# Substitutions in a minibinder against a nuclear transport factor 2 family protein

The starting design was a 94-residue, largely helical minibinder modelled against a nuclear transport factor 2 family protein from Actinomycetes.

Target: MTETRTPPPATRTPATPEQFVSVQHFLNRQMQLLDDGRAADWAATFTEDGVFAQDTRPEGRRGRAVLAERMQHHAGVLAARGLTRRHWIGMLSVERSEDGEDQGQVRARYYAIVVDTPADGEAALHLSTVCDDVLVPDGDGWLVAHRYIHHDNHRP

Starting design: MSEKEKEEFEDFKQIIKKAFELLQESEENIPEAKKLLEELYDKYSSKPEPSPNYVVNLQDIKNYLNSEPYKEGNYEALKDFVYDEYEYLYPGFT

Folding the sequences together gives this model.
Amino acid sequence: MTETRTPPPATRTPATPEQFVSVQHFLNRQMQLLDDGRAADWAATFTEDGVFAQDTRPEGRRGRAVLAERMQHHAGVLAARGLTRRHWIGMLSVERSEDGEDQGQVRARYYAIVVDTPADGEAALHLSTVCDDVLVPDGDGWLVAHRYIHHDNHRP
Amino acid sequence: MSEKEKEEFEDFKQIIKKAFELLQESEENIPEAKKLLEELYDKYSSKPEPSPNYVVNLQDIKNYLNSEPYKEGNYEALKDFVYDEYEYLYPGFT
Repeated sequence: MTETRTPPPATRTPATPEQFVSVQHFLNRQMQLLDDGRAADWAATFTEDGVFAQDTRPEGRRGRAVLAERMQHHAGVLAARGLTRRHWIGMLSVERSEDGEDQGQVRARYYAIVVDTPADGEAALHLSTVCDDVLVPDGDGWLVAHRYIHHDNHRP
Repeated sequence: MSEKEKEEFEDFKQIIKKAFELLQESEENIPEAKKLLEELYDKYSSKPEPSPNYVVNLQDIKNYLNSEPYKEGNYEALKDFVYDEYEYLYPGFT
């Protein structure tokens, strides 16, 4: 008797190639803003009530003003320590949102690794993460409505 | 970085980590977490030239210890503060 398997969930709808390229460009640019310490410009890439959340703080922080303030402060910590931080992203997948009513929303999933380099020292890998984003259209570009970051070294 | 500076930074980080872990575990740990922050500040604020590795964190702690939420013993404020300081010292995403 052959075991009957439950069929897999319906295949999610991949974003178009044009959307994929547009999202990849957006995310690359956003990480450069973060790495350059451009706090206000980075926060402006989120929606007005955008949420930045992490497995270590799942409720996250909401709103451009809070996001800019915290990013600016963190950049100051890195500067005081003489650290250059870079976010490297890859393994991007982009799918159309199942929620439907917000036309053009997509979900992006990607790996993000963080490399810190001290002045006069060797680059070191400090973080390995997976990010899940809800992105909404903004003209010809995107805004982050919600980001959730899973840190590979976090065990609740 | 000298061996002494490395040891001081590790000590600073471990105290913040302990305060973070205490507050994640229970609201009952507020007194112990507050004591850790106050002792950390007292220990490192007396130095004539605070280390670049924790100078910003030390200023954050000074400001927070003088704040109304701290004096009131507000659990959520203390958790949020310690979480932020932990994130600044240990690898955080931003």

The binder's fifth helix lay across the target's Arg57, Arg61, Arg70 and His74. Its C-terminal loop reached the target's strands, placing Phe93 among target residues including Met31, Phe52 and Ile149. All structures and outcomes here are model predictions, and real binding may differ. Each mutant was compared with its parent, the best design up to that point.

## F93K and T94V

Together, F93K and T94V were predicted to be severely damaging. The binder's Phe93 had occupied a largely hydrophobic pocket, and Thr94 had hydrogen-bonded to target His74. Both replacements ended up grazing target Thr56 instead. The pocket probably could not accommodate lysine's charge, although the substitutions were not separated.

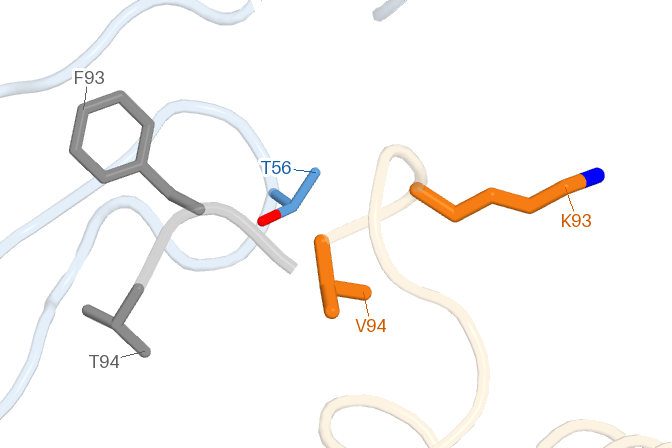
F93K and T94V near target Thr56, with the old binder laid onto the new pose (old side chains gray, new orange, target blue). Throughout, dashed lines are the polar contacts of just the one model drawn; the discussion ignores those that don't recur across predictions.

## Y88F

Y88F was disfavored by the calculation. Phenylalanine kept the tyrosine's contacts with target His73, His74 and Val77, but binder Tyr83 lost its hold on target Arg57 and its hydrogen bond to Thr56. Removing the hydroxyl may have left too nonpolar a group in polar surroundings.

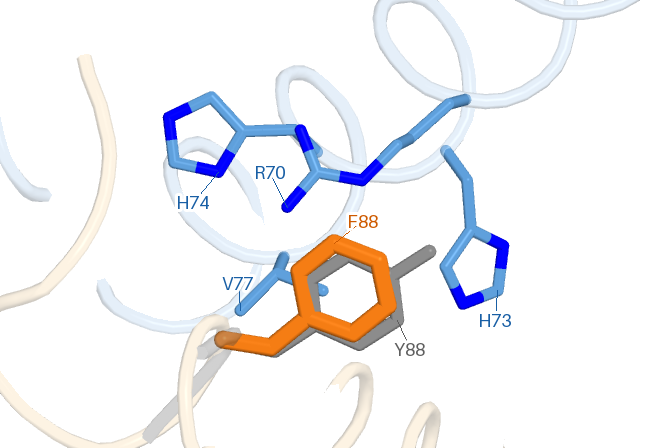
Y88F beside target Arg70, His73, His74 and Val77.

## F9S and T94Q

The F9S and T94Q mutant was predicted to bind more weakly. Serine lost the phenylalanine's packing against target Arg81. Binder Gln94 still touched target Phe52, but its hydrogen bond to His74 now involved backbone. Either change could have been responsible.

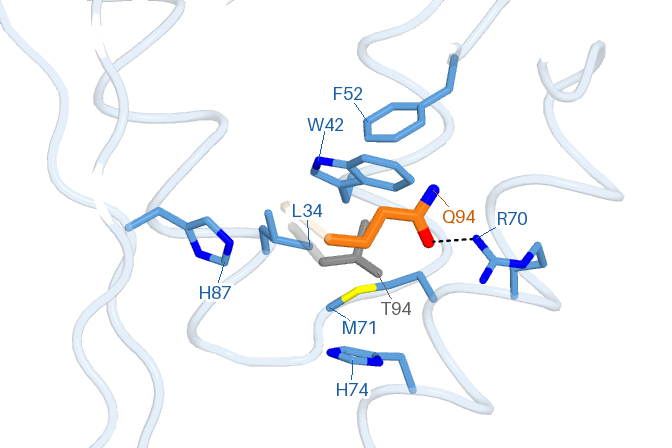
T94Q among target residues including Phe52, His74 and His87.

## N53E and V56I

N53E with V56I was predicted to be tolerated, without benefit. Binder Glu53 turned a glancing contact with target Arg81 into a salt bridge, while Ile56 reached target Ala80 as well as Val77. These contacts may have been too peripheral to matter, and the parent was retained.

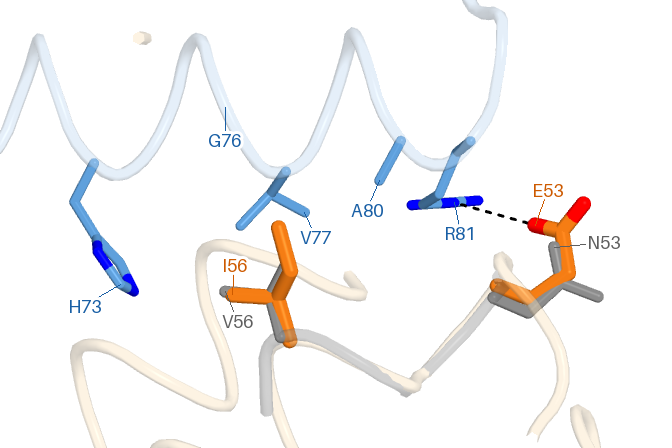
V56I and N53E near target Val77, Ala80 and Arg81.

## N53Q and Y83Q

Predicted affinity was essentially unchanged by N53Q and Y83Q. Binder Gln53 hydrogen-bonded to target Arg81. Gln83 kept the tyrosine's contact with target Arg57 and bonded to the backbone of Thr56, but no longer packed against it. Gains and losses apparently balanced, and neither substitution was kept.

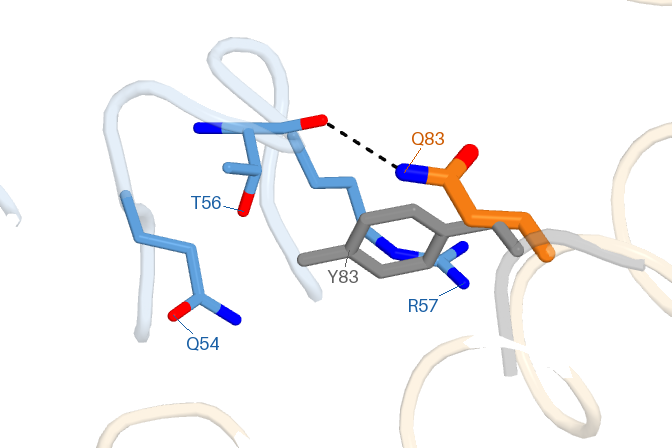
Y83Q beside target Gln54, Thr56 and Arg57.

## N57P and Y88D

Predicted affinity increased with N57P and Y88D, and this mutant became the parent. Binder position 57, in the third helix, made no lasting target contact before or after. Where Tyr88 had only packed, Asp88 formed a salt bridge with target Arg70 and a hydrogen bond to His74, while still touching Val77. Binder Asp84 and Glu87 also gained salt bridges. A carboxylate plausibly suited this arginine-rich surface, though the proline may have contributed.

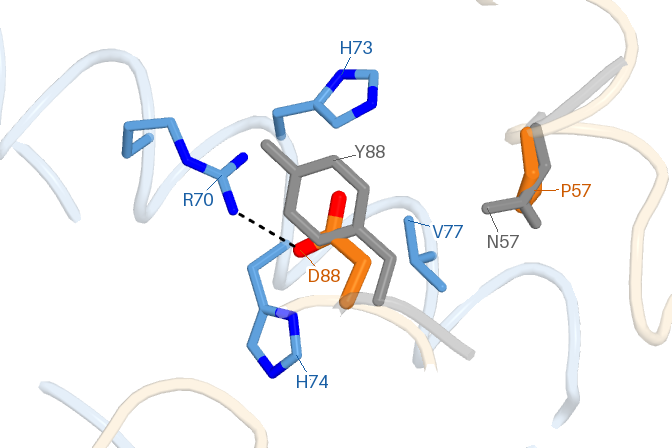
Y88D and N57P, with target Arg70, His73, His74 and Val77.

## E39D and G73N

The combination of E39D and G73N was favored by the calculation and carried forward. Neither binder position, in the second helix and a loop respectively, engaged the target before or after. Binder Tyr83 regained contact with target Thr56 and reached Arg61, while Asp84 lost its bridge to Arg57. Any effect was presumably indirect, and the contacts did not explain it.

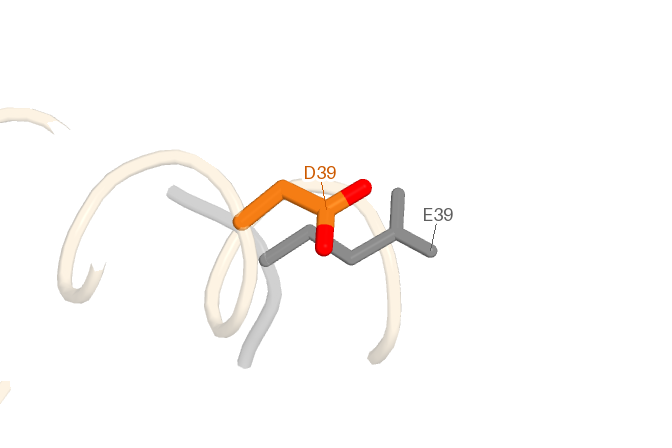
E39D, with no target residue close enough to be drawn.

## D60S

D60S made the binder less likely to bind, by the model. Asp60, in the binder's third helix, had hydrogen-bonded to target His73, which serine only brushed. The shorter, uncharged side chain probably could not sustain that bond.

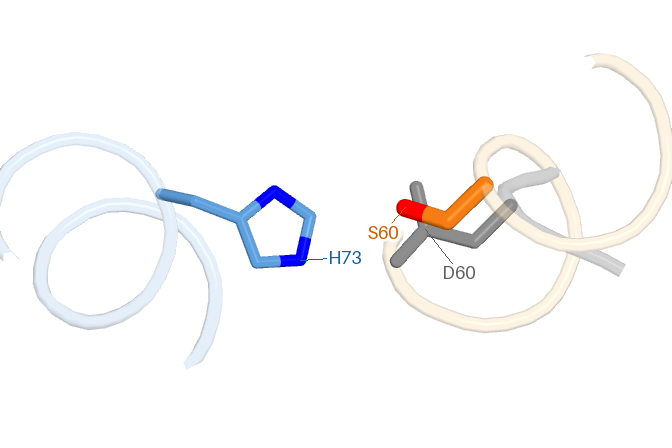
D60S beside target His73.

## Y83E

Y83E was predicted to be damaging. Glutamate formed a salt bridge with target Arg57 but gave up the tyrosine's contacts with Thr56 and Arg61. Backbone hydrogen bonds from binder Tyr90 and Gly92 also disappeared. Added charge apparently could not replace the ring's broad contact.

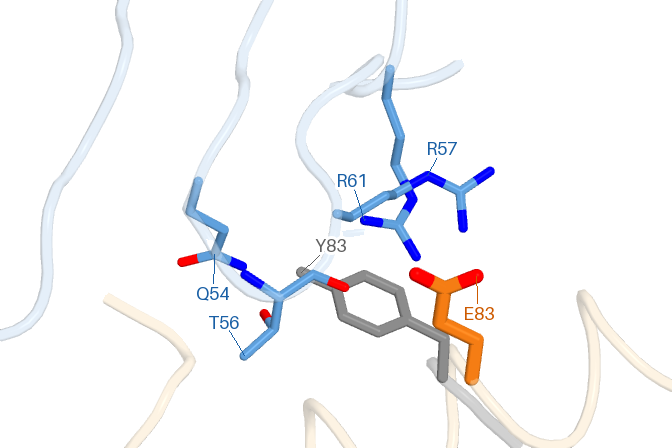
Y83E with target Gln54, Thr56, Arg57 and Arg61.

## D80A

Predicted affinity decreased sharply with D80A. Alanine lost the aspartate's salt bridge to target Arg57, and binder Tyr83 came away from target Thr56 and Arg57. Binder Asp84 and Glu87 paired with that arginine instead, without rescuing the mutant. Asp80 thus seemed to anchor this part of the helix.

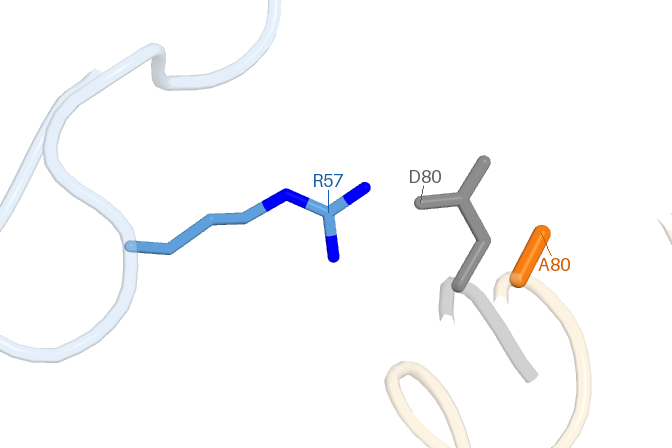
D80A beside target Arg57.

## N53Q and Y83Q in the updated parent

In this background, N53Q and Y83Q were disfavored by the calculation. Binder Gln53 again bonded to target Arg81, but Gln83 lacked the tyrosine's packing on target Thr56 and Arg61. Binder Tyr86, Tyr90 and Pro91 also lost contacts. The previously neutral pair may have cost more because the tyrosine now reached Arg61.

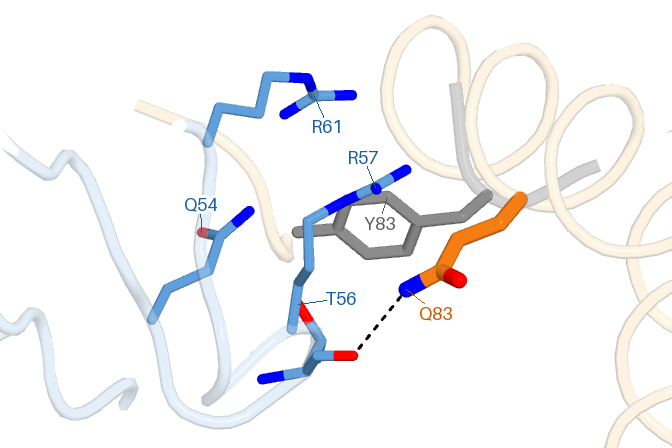
Y83Q with target Gln54, Thr56, Arg57 and Arg61.

## Q24T and E87W

The Q24T and E87W mutant was predicted to bind far more weakly. Binder Gln24 had only skimmed target Thr56, and threonine made no lasting contact. Tryptophan packed against target Gln54, Thr56 and His151, but sacrificed the glutamate's hydrogen bond to Gln54 and salt bridges to Arg61 and Arg70. Losing this charge pairing was the likelier cause.

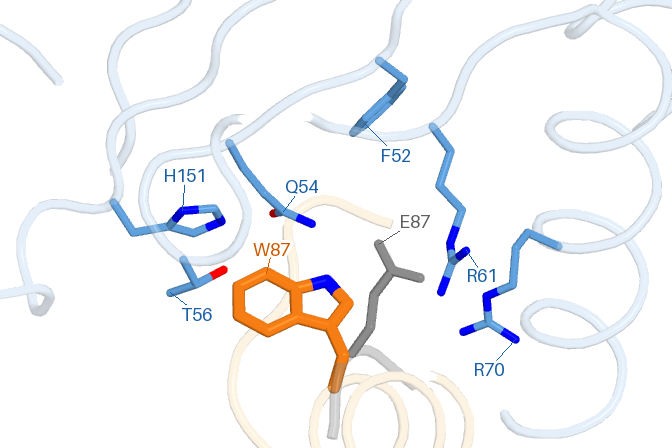
E87W among target residues including Gln54, Arg61, Arg70 and His151.

## P91L

P91L was predicted to be advantageous and entered the parent. Leucine preserved the proline's packing on target His151 and added backbone hydrogen bonds with Arg85 and His126. Unlike proline, leucine has an amide hydrogen and a less constrained backbone, which may have let the binder's loop settle against the target.

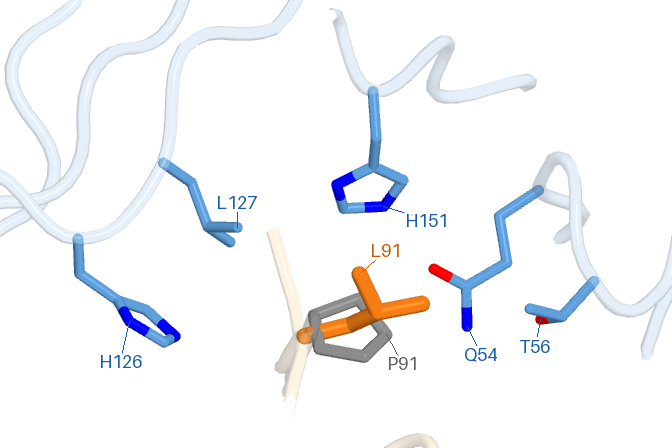
P91L near target residues including His126, Leu127 and His151.

## F9L and D84N

F9L and D84N left predicted affinity about the same and were not adopted. Leucine retained little of the phenylalanine's contact with target Arg81. Binder Asn84 replaced salt bridges with hydrogen bonds to target Arg57 and Arg61 and stayed against Arg70. A neutral polar group seemed sufficient here, perhaps because acidic neighbors remained.

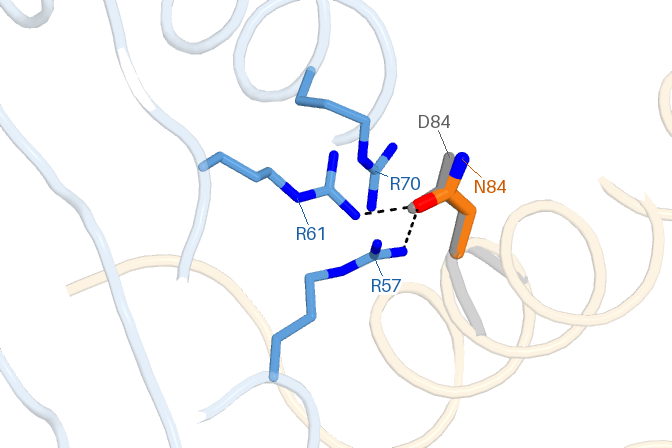
D84N facing target Arg57, Arg61 and Arg70.

## D88W and T94N

With D88W and T94N, the binder was less likely to bind, by the model. Tryptophan packed on target Arg70, His73 and His74 and bonded to His73, but lost the aspartate's salt bridge. Binder Thr94 by now occupied the pocket first held by Phe93. Asparagine there gained hydrogen bonds to target His87 and Thr129 but lost contact with Met31. Lost charge, added polarity in the pocket, or both could have been responsible.

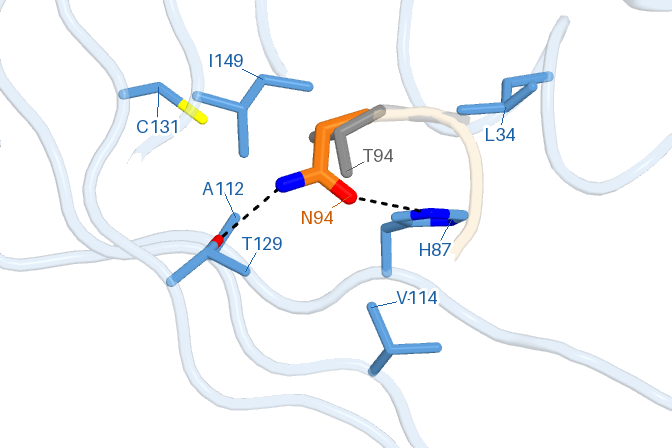
T94N among target residues including His87, Thr129, Cys131 and Ile149.

## G92D

G92D was predicted to be tolerated but brought no gain, so the parent stood. Where glycine had made only faint contacts, aspartate formed a salt bridge with target Arg85 and hydrogen bonds to His74 and His87. Binder Phe93, however, lost its backbone bond to target His87, possibly offsetting these additions.

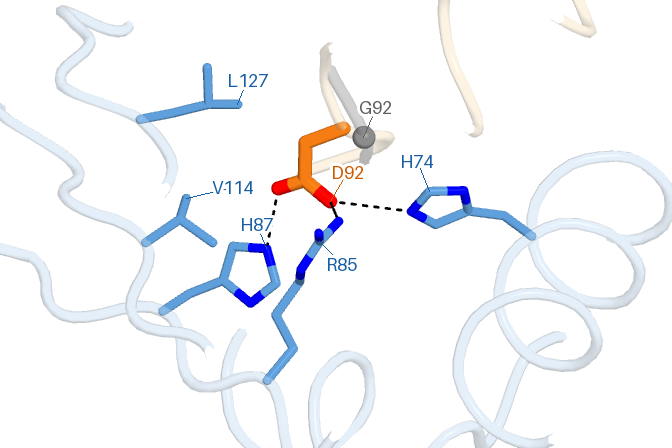
G92D with target His74, Arg85, His87, Val114 and Leu127.

## The resulting design and the target's preferences

The best design carried E39D, N57P, G73N, Y88D and P91L. It was strongly favored over the start by the calculation, and its interface was predicted with confidence.

Final design: MSEKEKEEFEDFKQIIKKAFELLQESEENIPEAKKLLEDLYDKYSSKPEPSPNYVVPLQDIKNYLNSEPYKENNYEALKDFVYDEYEDLYLGFT

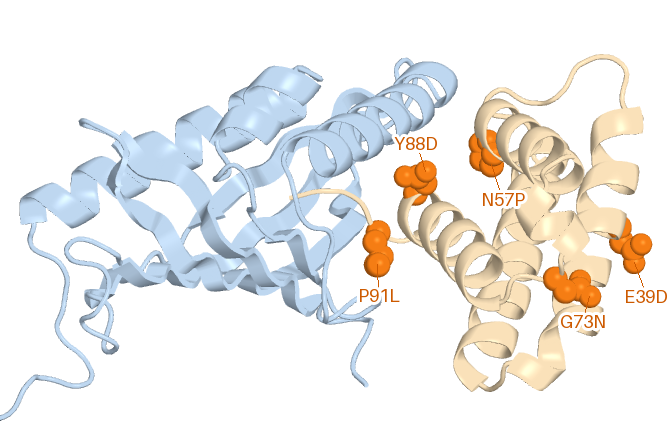
The whole final complex, with the target pale blue, the binder pale orange and side chains differing from the start as orange spheres.

The predictions favored an acidic fifth helix facing the target's Arg57, Arg61 and Arg70. Binder Asp80 had the clearest support, while the evidence for Glu87 and Asp88 came from paired substitutions, and position 84 appeared to accept asparagine. Tyrosine was preferred at binder position 83, and aspartate at 60, opposite target His73.

In the binder's C-terminal loop, the model favored leucine over proline at 91 and retained Phe93 and Thr94. The phenylalanine finally lay against target Trp42, Phe52 and Met71, and the threonine against Met31, Cys131 and Ile149. The predictions argued against shortening Asp60 or Asp80, exchanging the acids at 87 and 88 for tryptophan, or placing lysine at 93. Extra contacts around target Arg81 or from binder position 92 brought no predicted gain.